Q: What chemical problem does this site on the DUF5615 domain-containing protein from Cyanophyceae pose?

A: It is a mostly helical surface where nonpolar side chains lie among charged ones, mainly acids. A binder has to cover the greasy parts without stranding those charges away from water or a partner.

Q: Here is the target: MAISYYFDAPVHRSIKIGLQLRGVDVLTAQEDDRSSAIDEIILSRSVQLNLPLVTTDHDFLVLAKNCSDNGEYFTGIFFLSAKISIGYAVEELEVYAKIGELEDFANQVIFV

And the starting design, a 73-residue minibinder: SLEALARSLGDDVVPLAPAPPDENAPGFLFVTRRGRFFLLIRFTDDDGTSTARVHRLPRALFERLRREAEAAQ

This is the structural model for those sequences.
Amino acid sequence: MAISYYFDAPVHRSIKIGLQLRGVDVLTAQEDDRSSAIDEIILSRSVQLNLPLVTTDHDFLVLAKNCSDNGEYFTGIFFLSAKISIGYAVEELEVYAKIGELEDFANQVIFV
Amino acid sequence: SLEALARSLGDDVVPLAPAPPDENAPGFLFVTRRGRFFLLIRFTDDDGTSTARVHRLPRALFERLRREAEAAQ
């Protein structure tokens, strides 16, 4: 019942490991053979997979705004601040995955 | 403590409802008096000590949890 995440390539692998130890599935762009894909492809892939995207890249904030301006659906983006620890990111993403539903995150950027 | 949390946010923290039951520790839904932050506070018991963990929630998730908690009462 927990939501799974789609990780952009630069997201630290320890966050994925921590989530998986807590029963939250993560698919990375690397595992999906998209480690070199441009941001538009990564975002569209997360929508195709029906997974929220997790990223540290500010370019996705621009893409999210473009989607909102054009009325285009996306599954949501969790933007990880450079200031937060791996442990904090794991704890927050676990809570969101276990208590949230996809509709809670659609069409928005959630800053972590 | 809730007083320390209120000071750190620069706003009063107002309790609204118990969080819906889940397999995790019990929790409670709070909003700040000025309405700027939506919070889930979970209380865990570690080695005889009660610890509060604070999670800021997106508004949509908070509102859904609040509706579920009210419907369950």

How do they meet?

A: The binder uses its fourth strand, the following loop and its second helix. All structures and effects here are computed, and none is confirmed by experiment. Each design is compared with the reference, meaning the best design so far.

Q: What does L61Q, in the binder's second helix, do?

A: It is predicted to be deleterious. Leu61 rests against the target's Ile99, Gly100, Asp104 and Phe105, and with glutamine the model finds no reliable arrangement of the complex. A polar amide probably suits this largely nonpolar spot poorly.

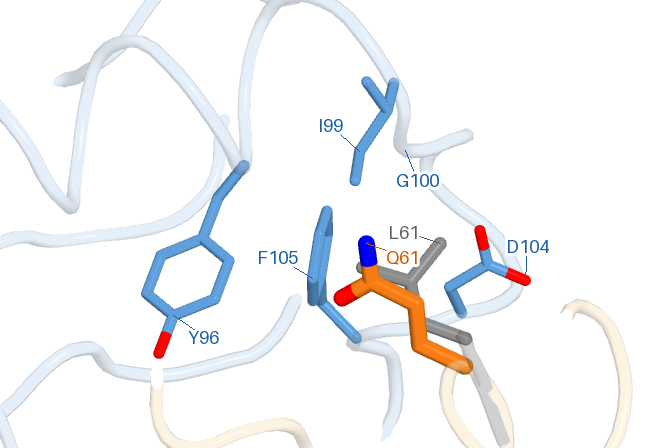
L61Q laid onto the reference pose, with the old side chain gray, the new one orange, and target Tyr96, Ile99, Gly100, Asp104 and Phe105 blue. Throughout, dashed lines are the polar contacts of just the one model drawn; only those that persist from model to model count as bonds in the text.

Q: And E23F, in a binder loop?

A: This design is more likely to bind, by the model, and becomes the reference. Glu23 has no consistent partner, whereas Phe23 grazes target Val95 and Ile99. Binder Asp22 gains a salt bridge to target Lys98, while binder His55 stops touching target Glu91. Removing an acid near an acidic surface may matter as much as adding the ring.

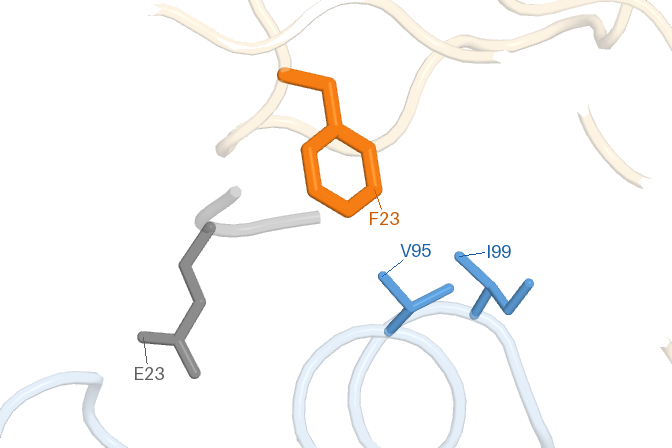
E23F near target Val95 and Ile99, with the old binder laid onto the new pose.

Q: What about F43R, on the third strand?

A: It is computed to be favorable, and joins E23F in the reference. Phe43 makes no lasting contact, but the long, positive arginine forms a salt bridge with target Glu94, a plausible source of the gain. Binder Leu57 also comes to rest on target Ile99.

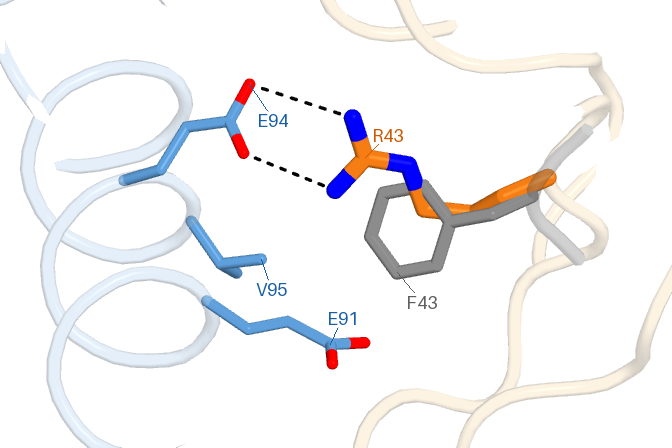
F43R with target Glu91, Glu94 and Val95.

Q: How does H55Y, on the fourth strand, fare?

A: The mutation is predicted to be strongly deleterious. His55 sits against target Glu91, Glu92 and Val95 and hydrogen-bonds to Glu92. Tyrosine keeps those neighbors but bonds to Glu91 instead, and binder Leu57 leaves target Ile99. The bond to Glu92, or the smaller ring's fit, seems important.

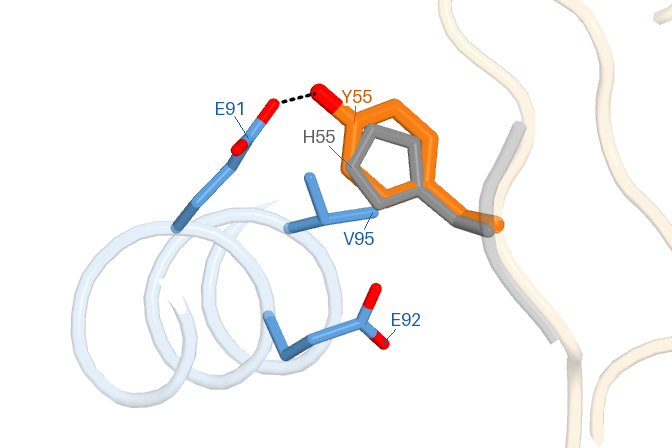
H55Y with target Glu91, Glu92 and Val95.

Q: What happens with L61E?

A: By the model, the design is far less likely to bind. Leucine's contacts give way to a complex that cannot be placed with confidence. A carboxylate would presumably be costly to bury against target Ile99 and Phe105, and repelled by Asp104.

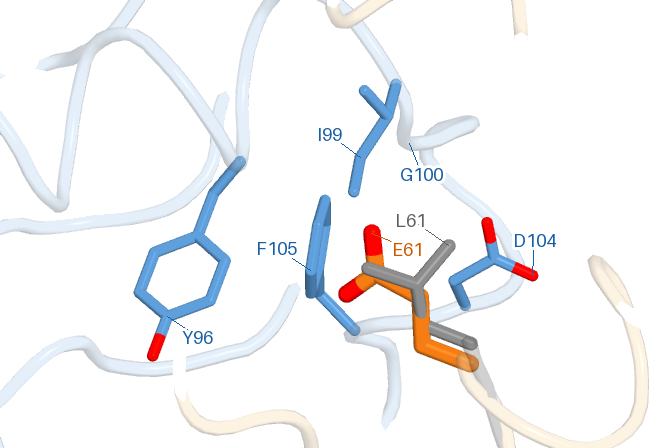
L61E laid onto the reference pose, near target Ile99, Asp104 and Phe105.

Q: And H55M?

A: It is computed to be very unfavorable. Methionine touches target Glu92, Val95 and Tyr96, but cannot donate histidine's hydrogen bond. Binder Ile41 gains target Val95, and binder Arg53 gains Tyr88 and a salt bridge to Glu92. Meanwhile, binder Pro20 and Leu57 lose target Ile99, and Pro58 loses Tyr96. The new contacts apparently do not compensate.

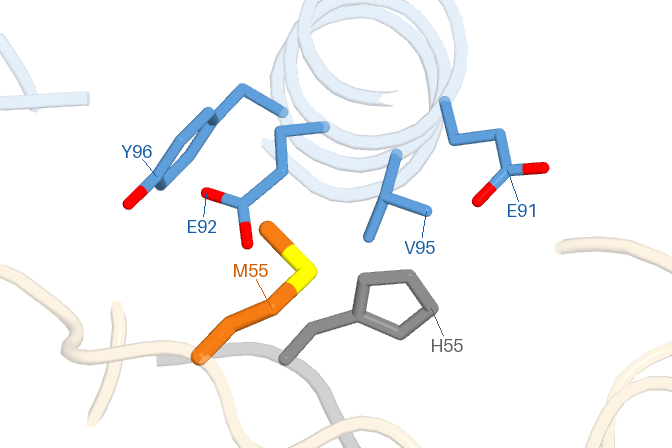
H55M with target Glu91, Glu92, Val95 and Tyr96.

Q: Suppose L16V, on the first strand, comes together with H55Y?

A: The pair is predicted to be highly deleterious. Leu16 has no stable target contact, His55 has its bond to target Glu92, and the variant yields no trustworthy pose. H55Y is already very unfavorable alone, so the valine's part is unclear.

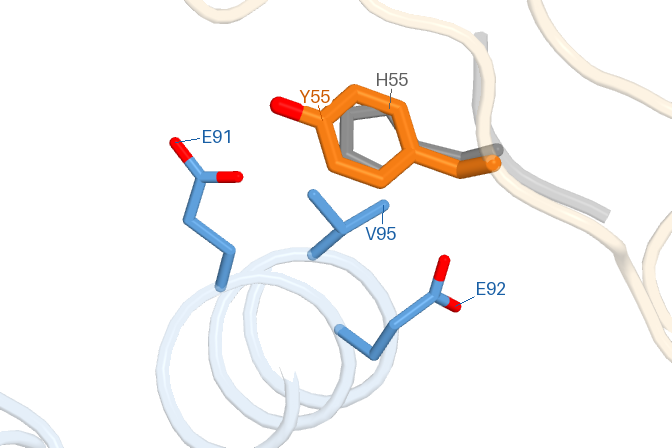
The H55Y mutation of this pair, with target Glu91, Glu92 and Val95.

Q: What does L61V do?

A: The model makes this design less likely to bind. Valine still meets target Ile99, Asp104 and Phe105 but misses Gly100, while binder Asp22 gains contact with target Lys98. Being nonpolar seems insufficient here: the shorter side chain probably fills the space less well.

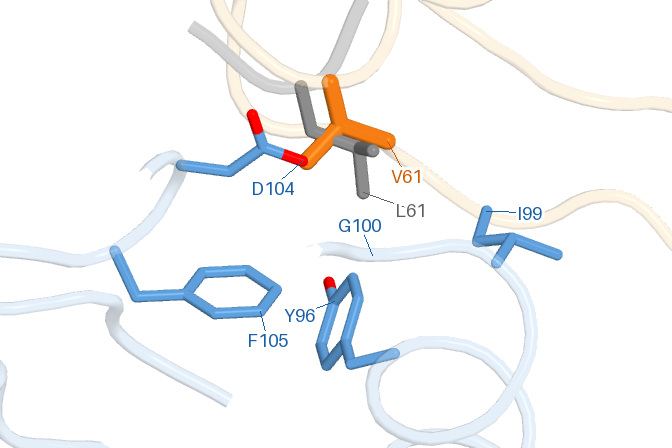
L61V with target Tyr96, Ile99, Gly100, Asp104 and Phe105.

Q: And L61N?

A: That is computed to be strongly unfavorable. Asparagine holds none of leucine's contacts, and the binder shifts. Its Pro20, Phe23 and His55 lose their packing against target Ile99, Val95 and Glu92, respectively, suggesting that Leu61 helps position the whole interface.

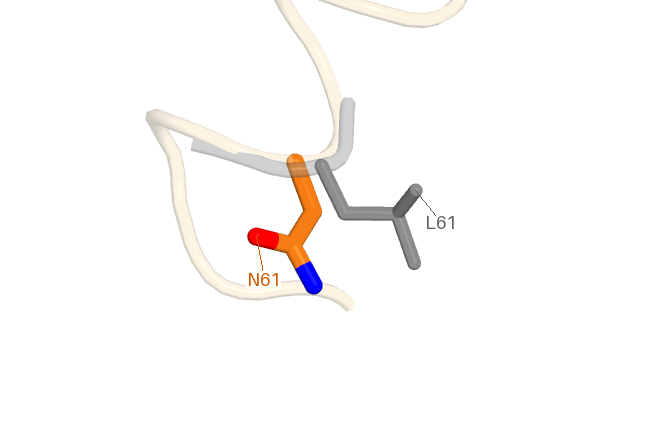
L61N with the old binder laid onto the new pose and no target residue close enough to draw.

Q: What about F23E with H55F?

A: Together they are predicted to be very deleterious. In the reference, Phe23 lies against target Val95, Lys98 and Ile99, and His55 bonds to target Glu92. The variant has no dependable pose. It restores the loop's acid and removes a hydrogen-bonding ring, and either could contribute.

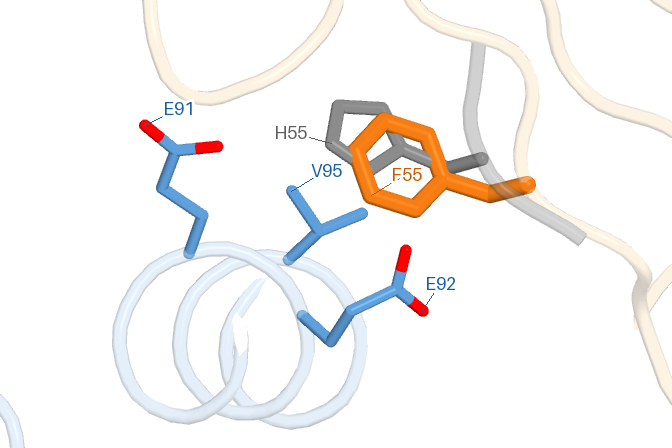
The H55F mutation of this pair, with target Glu91, Glu92 and Val95.

Q: How does L61Y fare?

A: Binding is much less likely, by the model, which settles on no convincing complex. Tyrosine may be too bulky for the space leucine occupies by target Ile99 and Phe105.

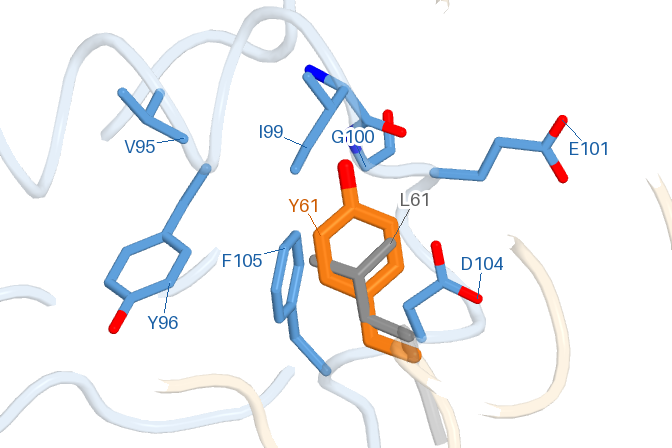
L61Y laid onto the reference pose, near target Tyr96, Ile99, Asp104 and Phe105.

Q: And A60H, in the second helix?

A: It is predicted to be neutral, so the reference keeps alanine. Ala60 touches target Asp104, whereas histidine contacts and hydrogen-bonds to target Gln108. Binder Arg53 and Leu65 gain packing against target Glu91 and Ile99, respectively, but binder Leu61 loses Gly100. An added hydrogen bond need not bring a net gain.

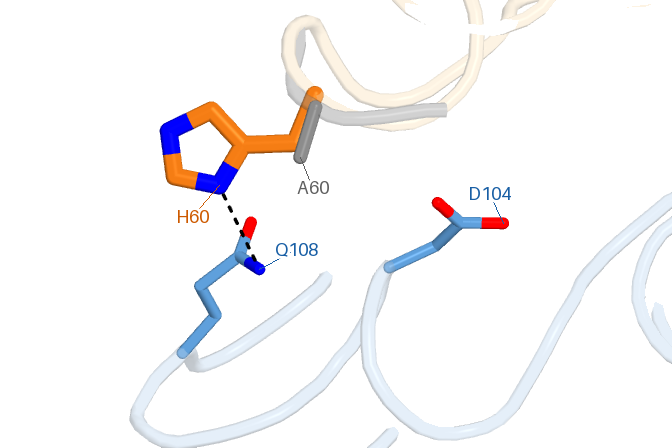
A60H with target Asp104 and Gln108.

Q: What of H55F with P58T, in the loop after the fourth strand?

A: The combination is computed to be highly unfavorable. Phenylalanine touches target Glu92 and Val95 without histidine's hydrogen bond. Pro58 covers target Tyr96, Phe105 and Ile110, while threonine keeps only Ile110. Binder Leu39 replaces Leu57 against target Ile99, and binder Ala60 and Leu61 lose Asp104 and Gly100, respectively. The two mutations' effects cannot be separated.

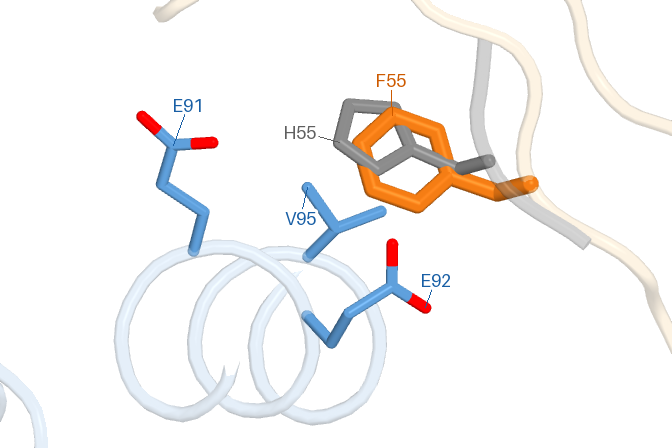
H55F in the design also carrying P58T, with target Glu91, Glu92 and Val95.

Q: What does F23R do?

A: The design is about equally likely to bind, by the model, and Phe23 stays. Arginine trades contact with target Val95, Lys98 and Ile99 for a hydrogen bond to the Lys98 backbone. Binder Leu16 and Leu65 reach target Ile99 as Leu57 leaves it. This position apparently does not require an aromatic ring.

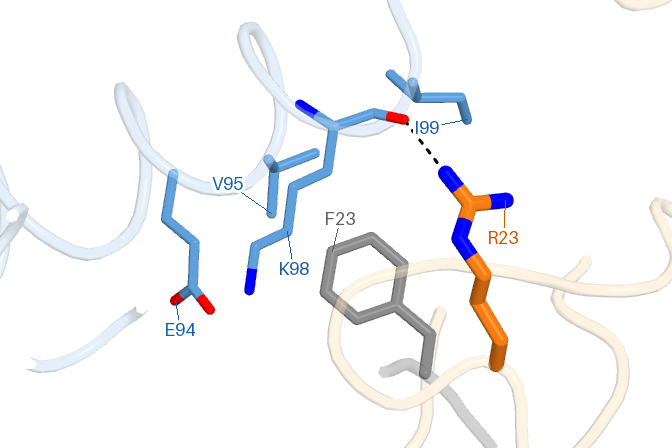
F23R with target Glu94, Val95, Lys98 and Ile99.

Q: And R53Y, on the fourth strand?

A: It is predicted to be strongly deleterious. Arg53 forms a salt bridge with target Glu91, and with tyrosine the binder's placement becomes uncertain. Losing a positive charge beside the target's glutamates is a likely cause.

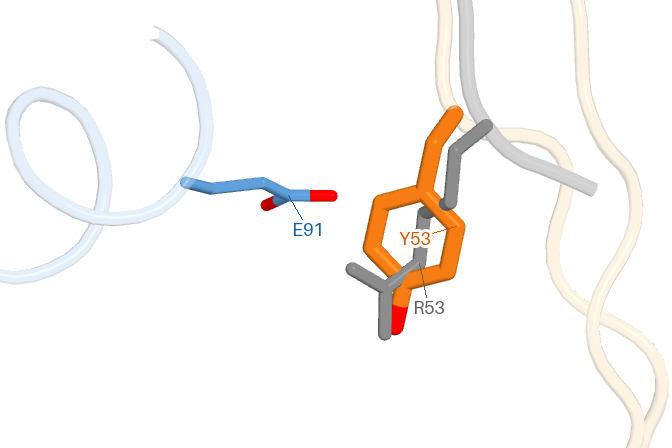
R53Y with target Glu91.

Q: What about F28Y with V31R, both on the second strand?

A: The pair is predicted to be strongly beneficial, and the design becomes the reference. Neither position holds a target contact before or after. Elsewhere, binder Pro21 gains a backbone hydrogen bond to target Lys98, and binder Arg43 settles against Glu91. Binder Phe23, Leu57 and Pro58 lose target Val95, Ile99 and Tyr96, respectively. These contacts do not explain so large a gain, and neither mutation can be credited alone.

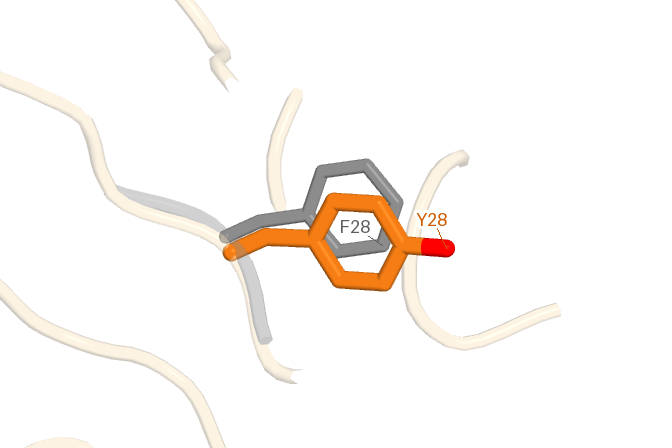
F28Y, with no target residue close enough to draw.

Q: Which design is best overall?

A: The one carrying E23F, F28Y, V31R and F43R. It has a confidently modelled interface and is predicted to be far more likely to bind than the start.

Its sequence is: SLEALARSLGDDVVPLAPAPPDFNAPGYLFRTRRGRFFLLIRRTDDDGTSTARVHRLPRALFERLRREAEAAQ

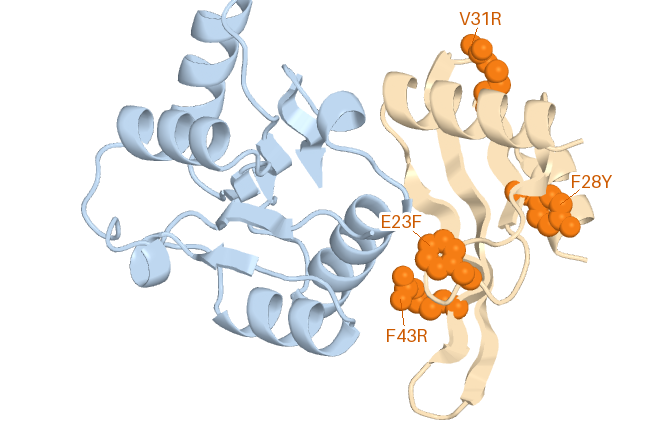
The final complex, with the target pale blue, the binder pale orange, and side chains that differ from the start as orange spheres.

Q: So what does this target want from a binder?

A: The predictions favor leucine at binder position 61, against target Ile99 and Phe105, and histidine at 55, hydrogen-bonded to target Glu92. Around them, they favor positive charge facing the acids: binder Arg53 pairs with target Glu91, and Arg43 with Glu91 and Glu94, despite the target's nearby Arg22. Binder Arg64 pairs with target Glu101 and Asp104, and binder Pro58 covers Phe105 and Ile110, though neither is varied alone.

At binder position 23, phenylalanine is favored over glutamate, and arginine does about as well as phenylalanine. Binder Tyr28 and Arg31 are favored as a pair, for unclear reasons. The changes to avoid, by the model, are polar, shorter or bulkier side chains at 61, replacements at 55 that give up the bond to target Glu92, and trading the charge at 53 for tyrosine.